Client: What surface of the target does this binder cover?

Consultant: Mostly loops, rich in aromatic residues and prolines, on a bacterial MIP18 family-like domain-containing protein. All structures and outcomes here are computed, so treat them as plausible estimates, not measurements.

Client: The target sequence is: MVTEAEVRAVLDHVFHPSFGMSLTALEMVHAVRVSSSSIEVDLVMNCPGCPGAEGALALARRMLHALIGEGAVRLMVLPLVWRPPWE

The starting minibinder, 68 residues long, is: SFLLRAIRREIAKVAISNFSEEELKYVIRISEGGIRYYERKGDHEYAQMARDMYEIAREEYERRFENQ

Structure prediction before any mutation:
Amino acid sequence: MVTEAEVRAVLDHVFHPSFGMSLTALEMVHAVRVSSSSIEVDLVMNCPGCPGAEGALALARRMLHALIGEGAVRLMVLPLVWRPPWE
Amino acid sequence: SFLLRAIRREIAKVAISNFSEEELKYVIRISEGGIRYYERKGDHEYAQMARDMYEIAREEYERRFENQ
């Protein structure tokens, strides 16, 4: 069974092209919910003044599908403004 | 790995090539903060990611707006 720790480890290999840092390093991964048949990830990625992260989202989805196999993957970008953890 | 880092750096260079001056300033500020934050935490891999991005964005900013 896929675990939350495994999901977060996979997302640590997905970097945001605007910042060159992983989604986990940027603390954009708000919540992870896993079951035997699904992975759900809530992301906070809305940053005023920076381009969207469509490529990073596509890569994240592909890698999570590889992790779970036949299960469902849901990535949801929450309507919240991202703030870096050091500000 | 060395190869993964090189790929990440090239993607970042392409990504910021179309950034506005304000977008570049924002990336520089975020990356600079990230360096200090992860250095304090002892996370040298994350600090290196932030440092790489800082260097890339700073060089592009200087090329376009400072070093005439």

What does changing binder glycine 33 to arginine do, in helix 2?

Consultant: The mutant ranks lower than its parent, meaning the best design so far. Gly33 only grazes target Trp86, and with arginine the binder has no reliable placement. A long side chain may not fit there.

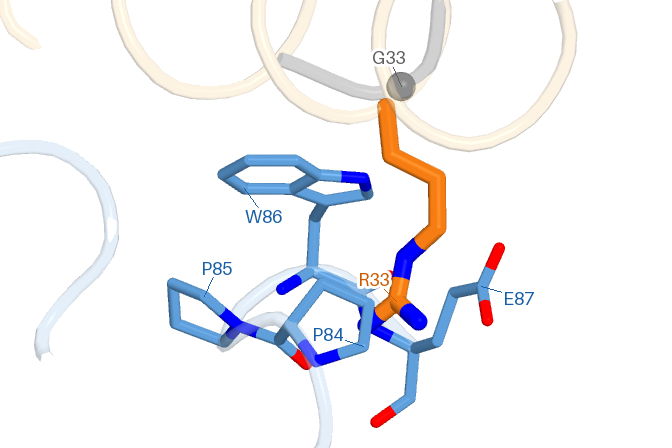
Glycine 33 to arginine, overlaid on the parent's pose, with the old residue gray, the new orange, and target Pro84, Pro85, Trp86 and Glu87 blue. These views use one predicted model apiece and draw its polar contacts as dashes; the text follows the consensus of the predictions, so the two can differ.

Client: And glycine 33 to tyrosine?

Consultant: It is predicted to bind worse. A ring could in principle stack on target Trp86, but glycine's light touch gives way to an uncertain pose.

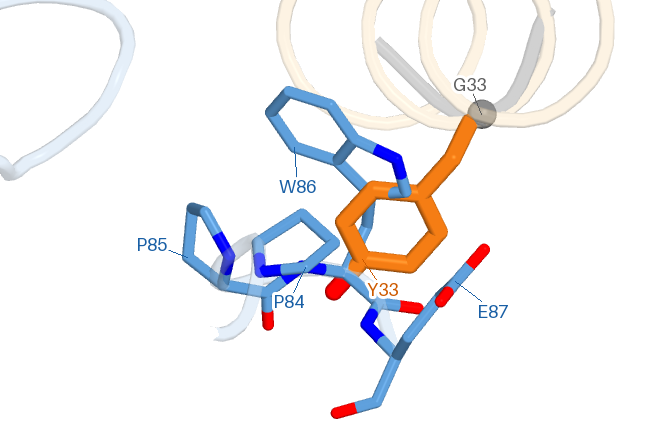
Glycine 33 to tyrosine, overlaid near target Pro85 and Trp86.

Client: What about methionine 49 to tyrosine, in helix 3?

Consultant: The substitution is predicted to be neutral, and the parent stays. Met49 rests against target Met21. The mutant's pose is uncertain, so I cannot say whether tyrosine replaces that contact.

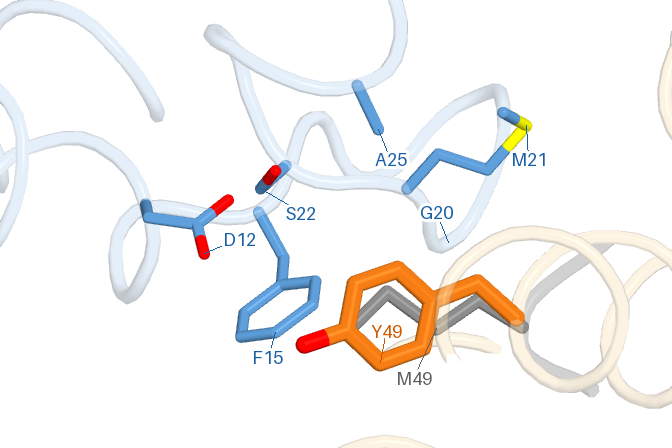
Methionine 49 to tyrosine, with target Phe15 and Met21.

Client: How does glycine 33 to glutamine fare?

Consultant: It underperforms in silico, with no dependable pose. Charged, aromatic and neutral polar replacements all lose to glycine, suggesting that space beside target Trp86 is the constraint.

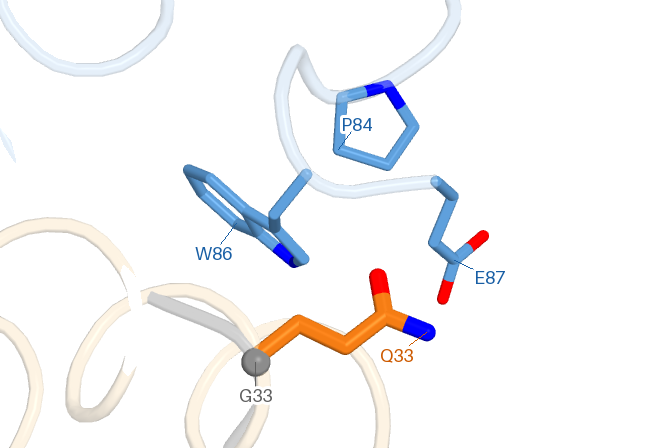
Glycine 33 to glutamine, overlaid near target Pro84, Trp86 and Glu87.

Client: And isoleucine 30 to methionine, in helix 2?

Consultant: This ranks lower. Ile30 nestles among target Phe19, Trp82, Pro84 and Trp86, with a backbone hydrogen bond to Trp86. Methionine yields no clear pose, perhaps because its flexible chain fills this hydrophobic site less snugly.

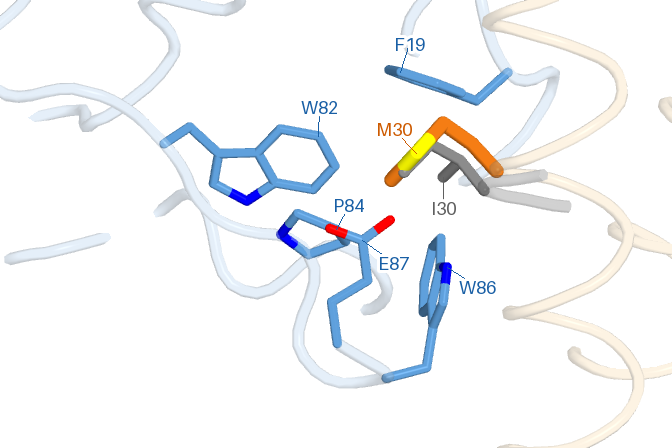
Isoleucine 30 to methionine, with target Phe19, Trp82 and Trp86.

Client: What happens with arginine 9 to lysine, in helix 1?

Consultant: The mutant ranks higher and becomes the parent. Both residues are positively charged and neither touches the target consistently, so the contacts do not explain the gain.

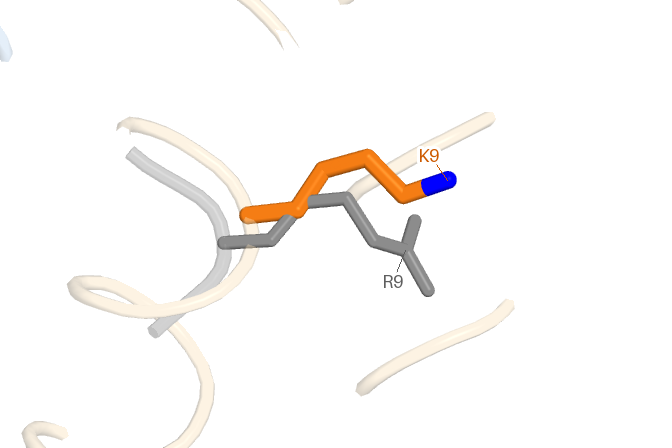
Arginine 9 to lysine, with no target residue close enough to draw.

Client: And isoleucine 30 to methionine on this parent?

Consultant: It is predicted to bind far worse. Here Ile30 lies against target Phe19, Pro84 and Trp86, and methionine again leaves the binder's placement unresolved.

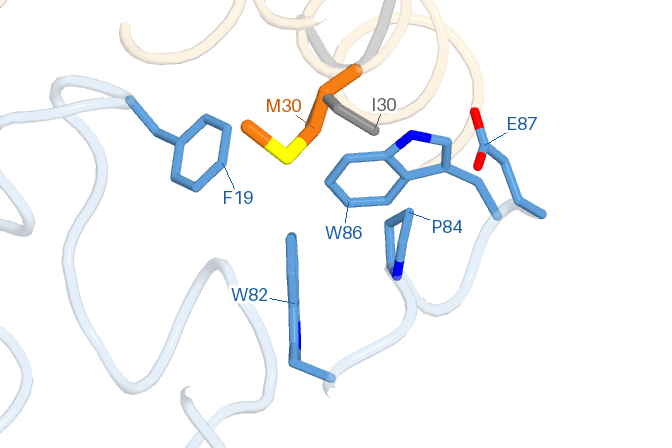
Isoleucine 30 to methionine, overlaid near target Phe19, Pro84 and Trp86.

Client: What about glycine 34 to serine, in helix 2?

Consultant: That is predicted to be strongly deleterious. Gly34 just brushes target Trp86, and the mutant has no trustworthy pose. The helix may approach too closely to admit even serine.

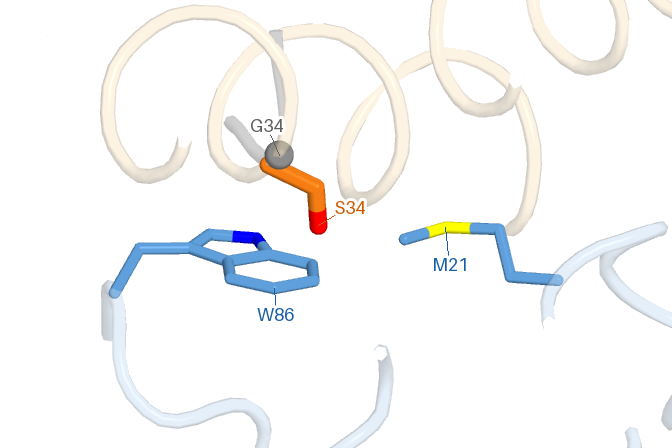
Glycine 34 to serine, overlaid near target Met21 and Trp86.

Client: Further along that helix, tyrosine 37 to methionine?

Consultant: It ranks lower. Tyr37 lies against target Pro85 and Trp86 and hydrogen-bonds to target Glu27. The mutant's contacts are uncertain, but methionine has neither the ring nor the hydroxyl for those jobs.

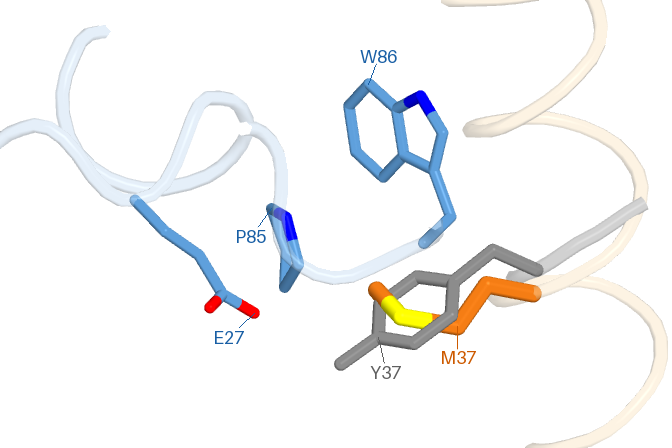
Tyrosine 37 to methionine, with target Glu27, Pro85 and Trp86.

Client: How about isoleucine 30 to leucine?

Consultant: The mutant ranks far lower. Isoleucine's fit against target Phe19, Pro84 and Trp86 gives way to an unsettled pose. Leucine is the same size, so the position of the branch probably matters.

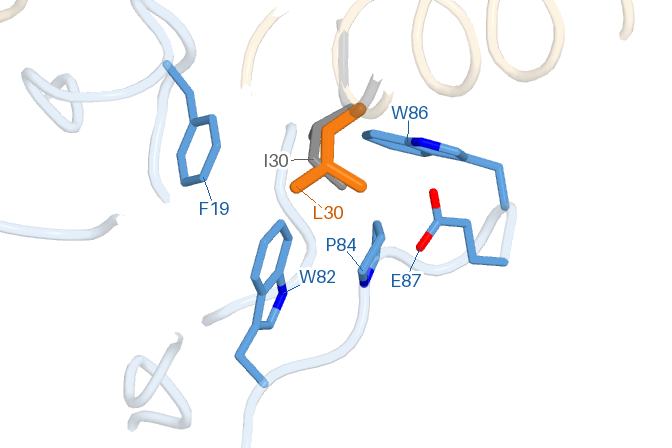
Isoleucine 30 to leucine, overlaid near target Phe19, Pro84 and Trp86.

Client: And alanine 50 to valine, in helix 3?

Consultant: Binding is predicted to be much worse. Ala50 sits against target Met21, whereas the mutant cannot be placed reliably. Two extra methyl groups may crowd a close contact.

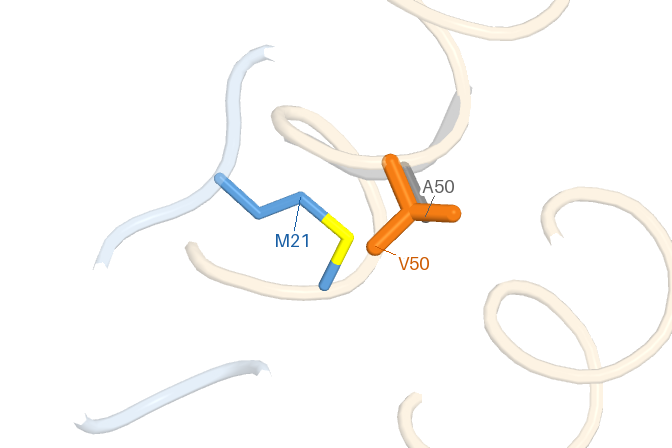
Alanine 50 to valine, overlaid near target Met21.

Client: What does valine 27 to glutamate do, in helix 2?

Consultant: It ranks about level and is not carried forward. Val27 skims target Ser18 and Phe19, while glutamate leans on that phenylalanine. An added contact need not bring a net gain.

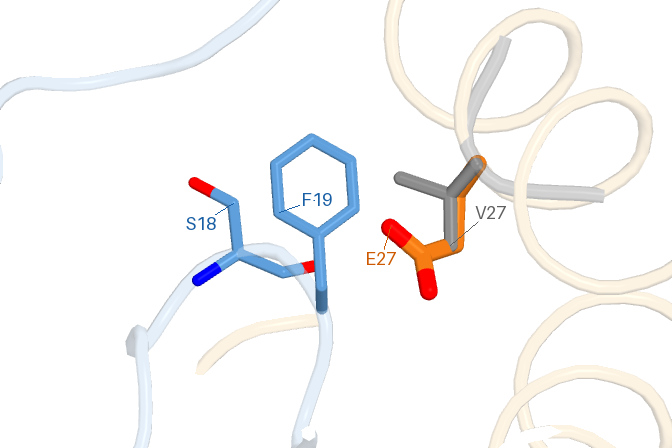
Valine 27 to glutamate, with target Ser18 and Phe19.

Client: And glycine 34 to arginine?

Consultant: It underperforms badly in silico. Glycine's slight contact with target Trp86 is replaced by no definite arrangement. As with serine, lack of room is a likely cause.

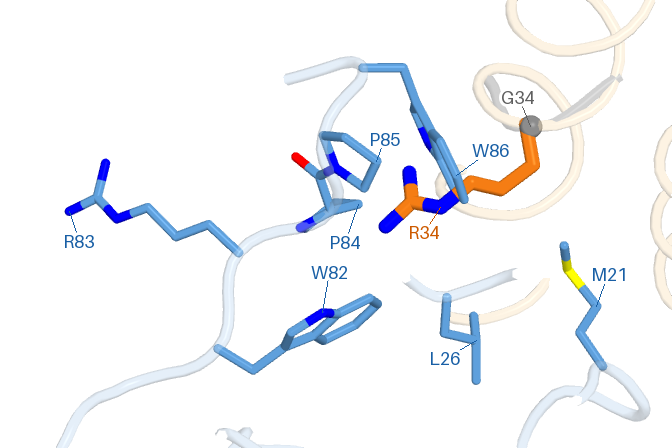
Glycine 34 to arginine, overlaid near target Met21, Trp82 and Trp86.

Client: What about tyrosine 26 to leucine, early in helix 2?

Consultant: This is predicted to be deleterious. Tyr26 contacts target Phe19 and Gly49. The mutant's pose is unclear, but leucine may be too short to bridge those two loops.

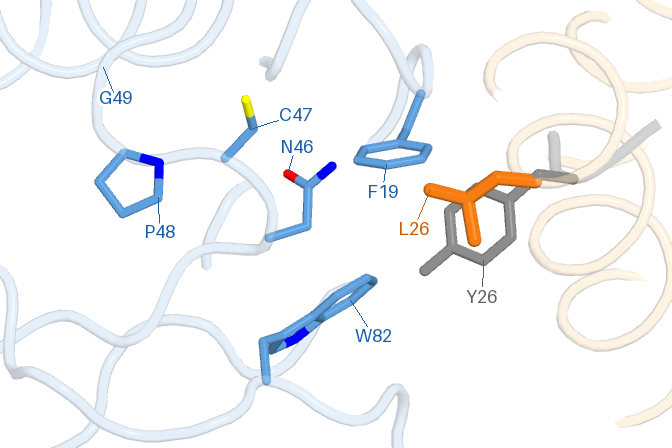
Tyrosine 26 to leucine, with target Phe19, Cys47 and Gly49.

Client: And methionine 53 to serine, in helix 3?

Consultant: The modelled interface improves, making this the parent. Met53 lies against target Phe19 and Gly20. Serine still touches that phenylalanine and adds a hydrogen bond to its backbone, suggesting that a small polar group suits this loop edge. Elsewhere, binder Ile30 regains target Trp82, while binder Tyr38 loses target Met21.

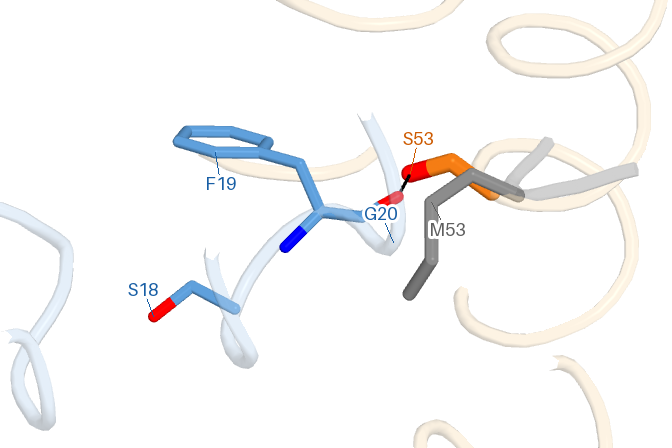
Methionine 53 to serine, with target Ser18, Phe19 and Gly20.

Client: How does isoleucine 30 to phenylalanine fare?

Consultant: It ranks lower. The ring keeps isoleucine's contacts and adds target Leu26, while binder Tyr38 picks up target Met21 and Trp86. Those gains do not explain the result, though a preference for isoleucine's shape would fit all three replacements.

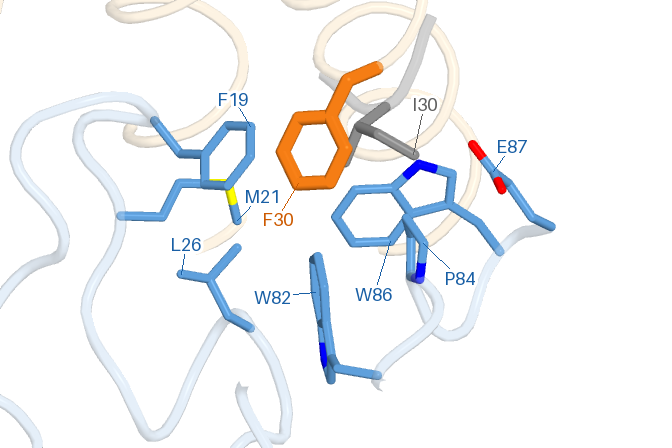
Isoleucine 30 to phenylalanine, with target Phe19, Leu26 and Trp86.

Client: And arginine 8 to leucine, in helix 1?

Consultant: The modelled interface deteriorates. Either residue rests on target Phe15. Binder Ile30 gains target Glu87, but binder Tyr26 loses target Phe19, so the cost may be indirect.

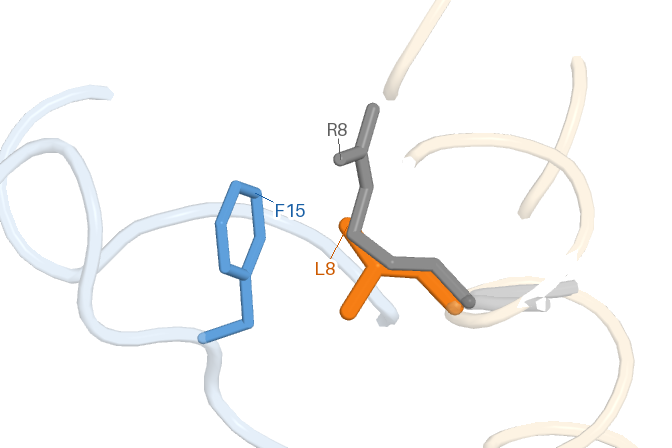
Arginine 8 to leucine, with target Phe15.

Client: What about tyrosine 37 to glutamine?

Consultant: It is predicted to bind far worse, and its pose is uncertain. Glutamine could hydrogen-bond to target Glu27, but offers no ring for target Pro85 and Trp86. Together with methionine, this suggests that aromatic packing matters.

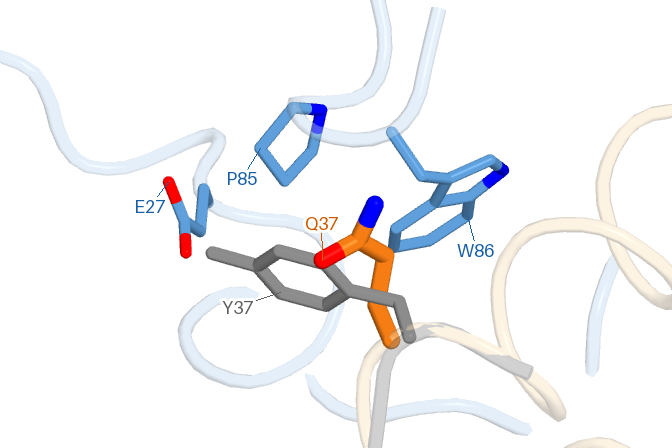
Tyrosine 37 to glutamine, overlaid near target Glu27, Pro85 and Trp86.

Client: And tyrosine 46 to valine, in helix 3?

Consultant: This ranks far higher and becomes the parent. Tyr46 hydrogen-bonds to target Asp12 and Thr24 and touches Asp12 and Ala25. Valine trades all that for contact with target Met21. Binder Tyr38 regains Met21 too, binder Ile11 gains target Pro17, and binder Phe19 swaps target Ser18 for Gly49. Binder Tyr37 loses its hydrogen bond to target Glu27. The smaller side chain may let the binder settle into better hydrophobic packing, outweighing the lost bonds.

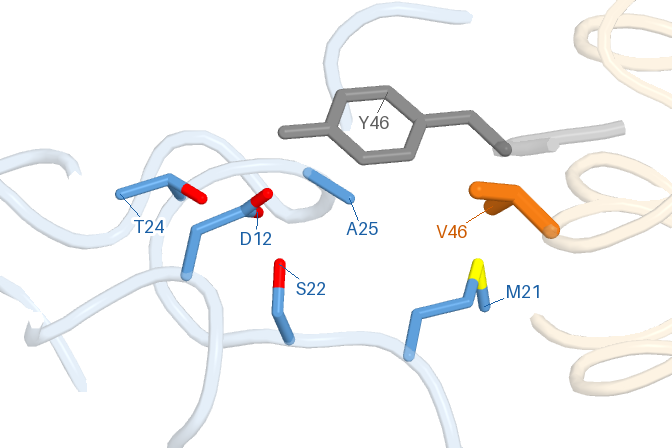
Tyrosine 46 to valine, with target Asp12, Met21, Thr24 and Ala25.

Client: Which design is best overall?

Consultant: The one combining arginine 9 to lysine, methionine 53 to serine and tyrosine 46 to valine. It ranks far above the start, and its interface is predicted with confidence.

Its sequence is: SFLLRAIRKEIAKVAISNFSEEELKYVIRISEGGIRYYERKGDHEVAQMARDSYEIAREEYERRFENQ

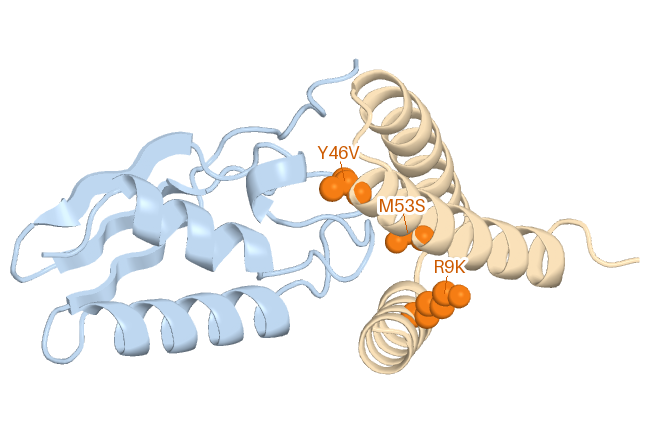
The final complex, with the target pale blue, the binder pale orange and the side chains that differ from the start as orange spheres.

Client: So what does this target want from a binder?

Consultant: The predictions favor a close hydrophobic fit around target Phe19, Met21 and Trp86. On binder helix 2, that means isoleucine at 30, tyrosine rings at 26 and 37, and glycines at 33 and 34. Binder Arg29 adds a salt bridge to target Glu87, and binder Tyr38 a hydrogen bond to the backbone of target Ala25, though no substitution tests either.

On helix 3, they favor compact residues: valine at 46 and alanine at 50 against target Met21, and serine at 53, which in the final model hydrogen-bonds to the backbone of target Ser18, Phe19 and Gly20. On helix 1, arginine is preferred to leucine at 8, beside target Phe15.

They argue against enlarging binder positions 33, 34 or 50, reshaping Ile30, or removing the rings at 26 and 37.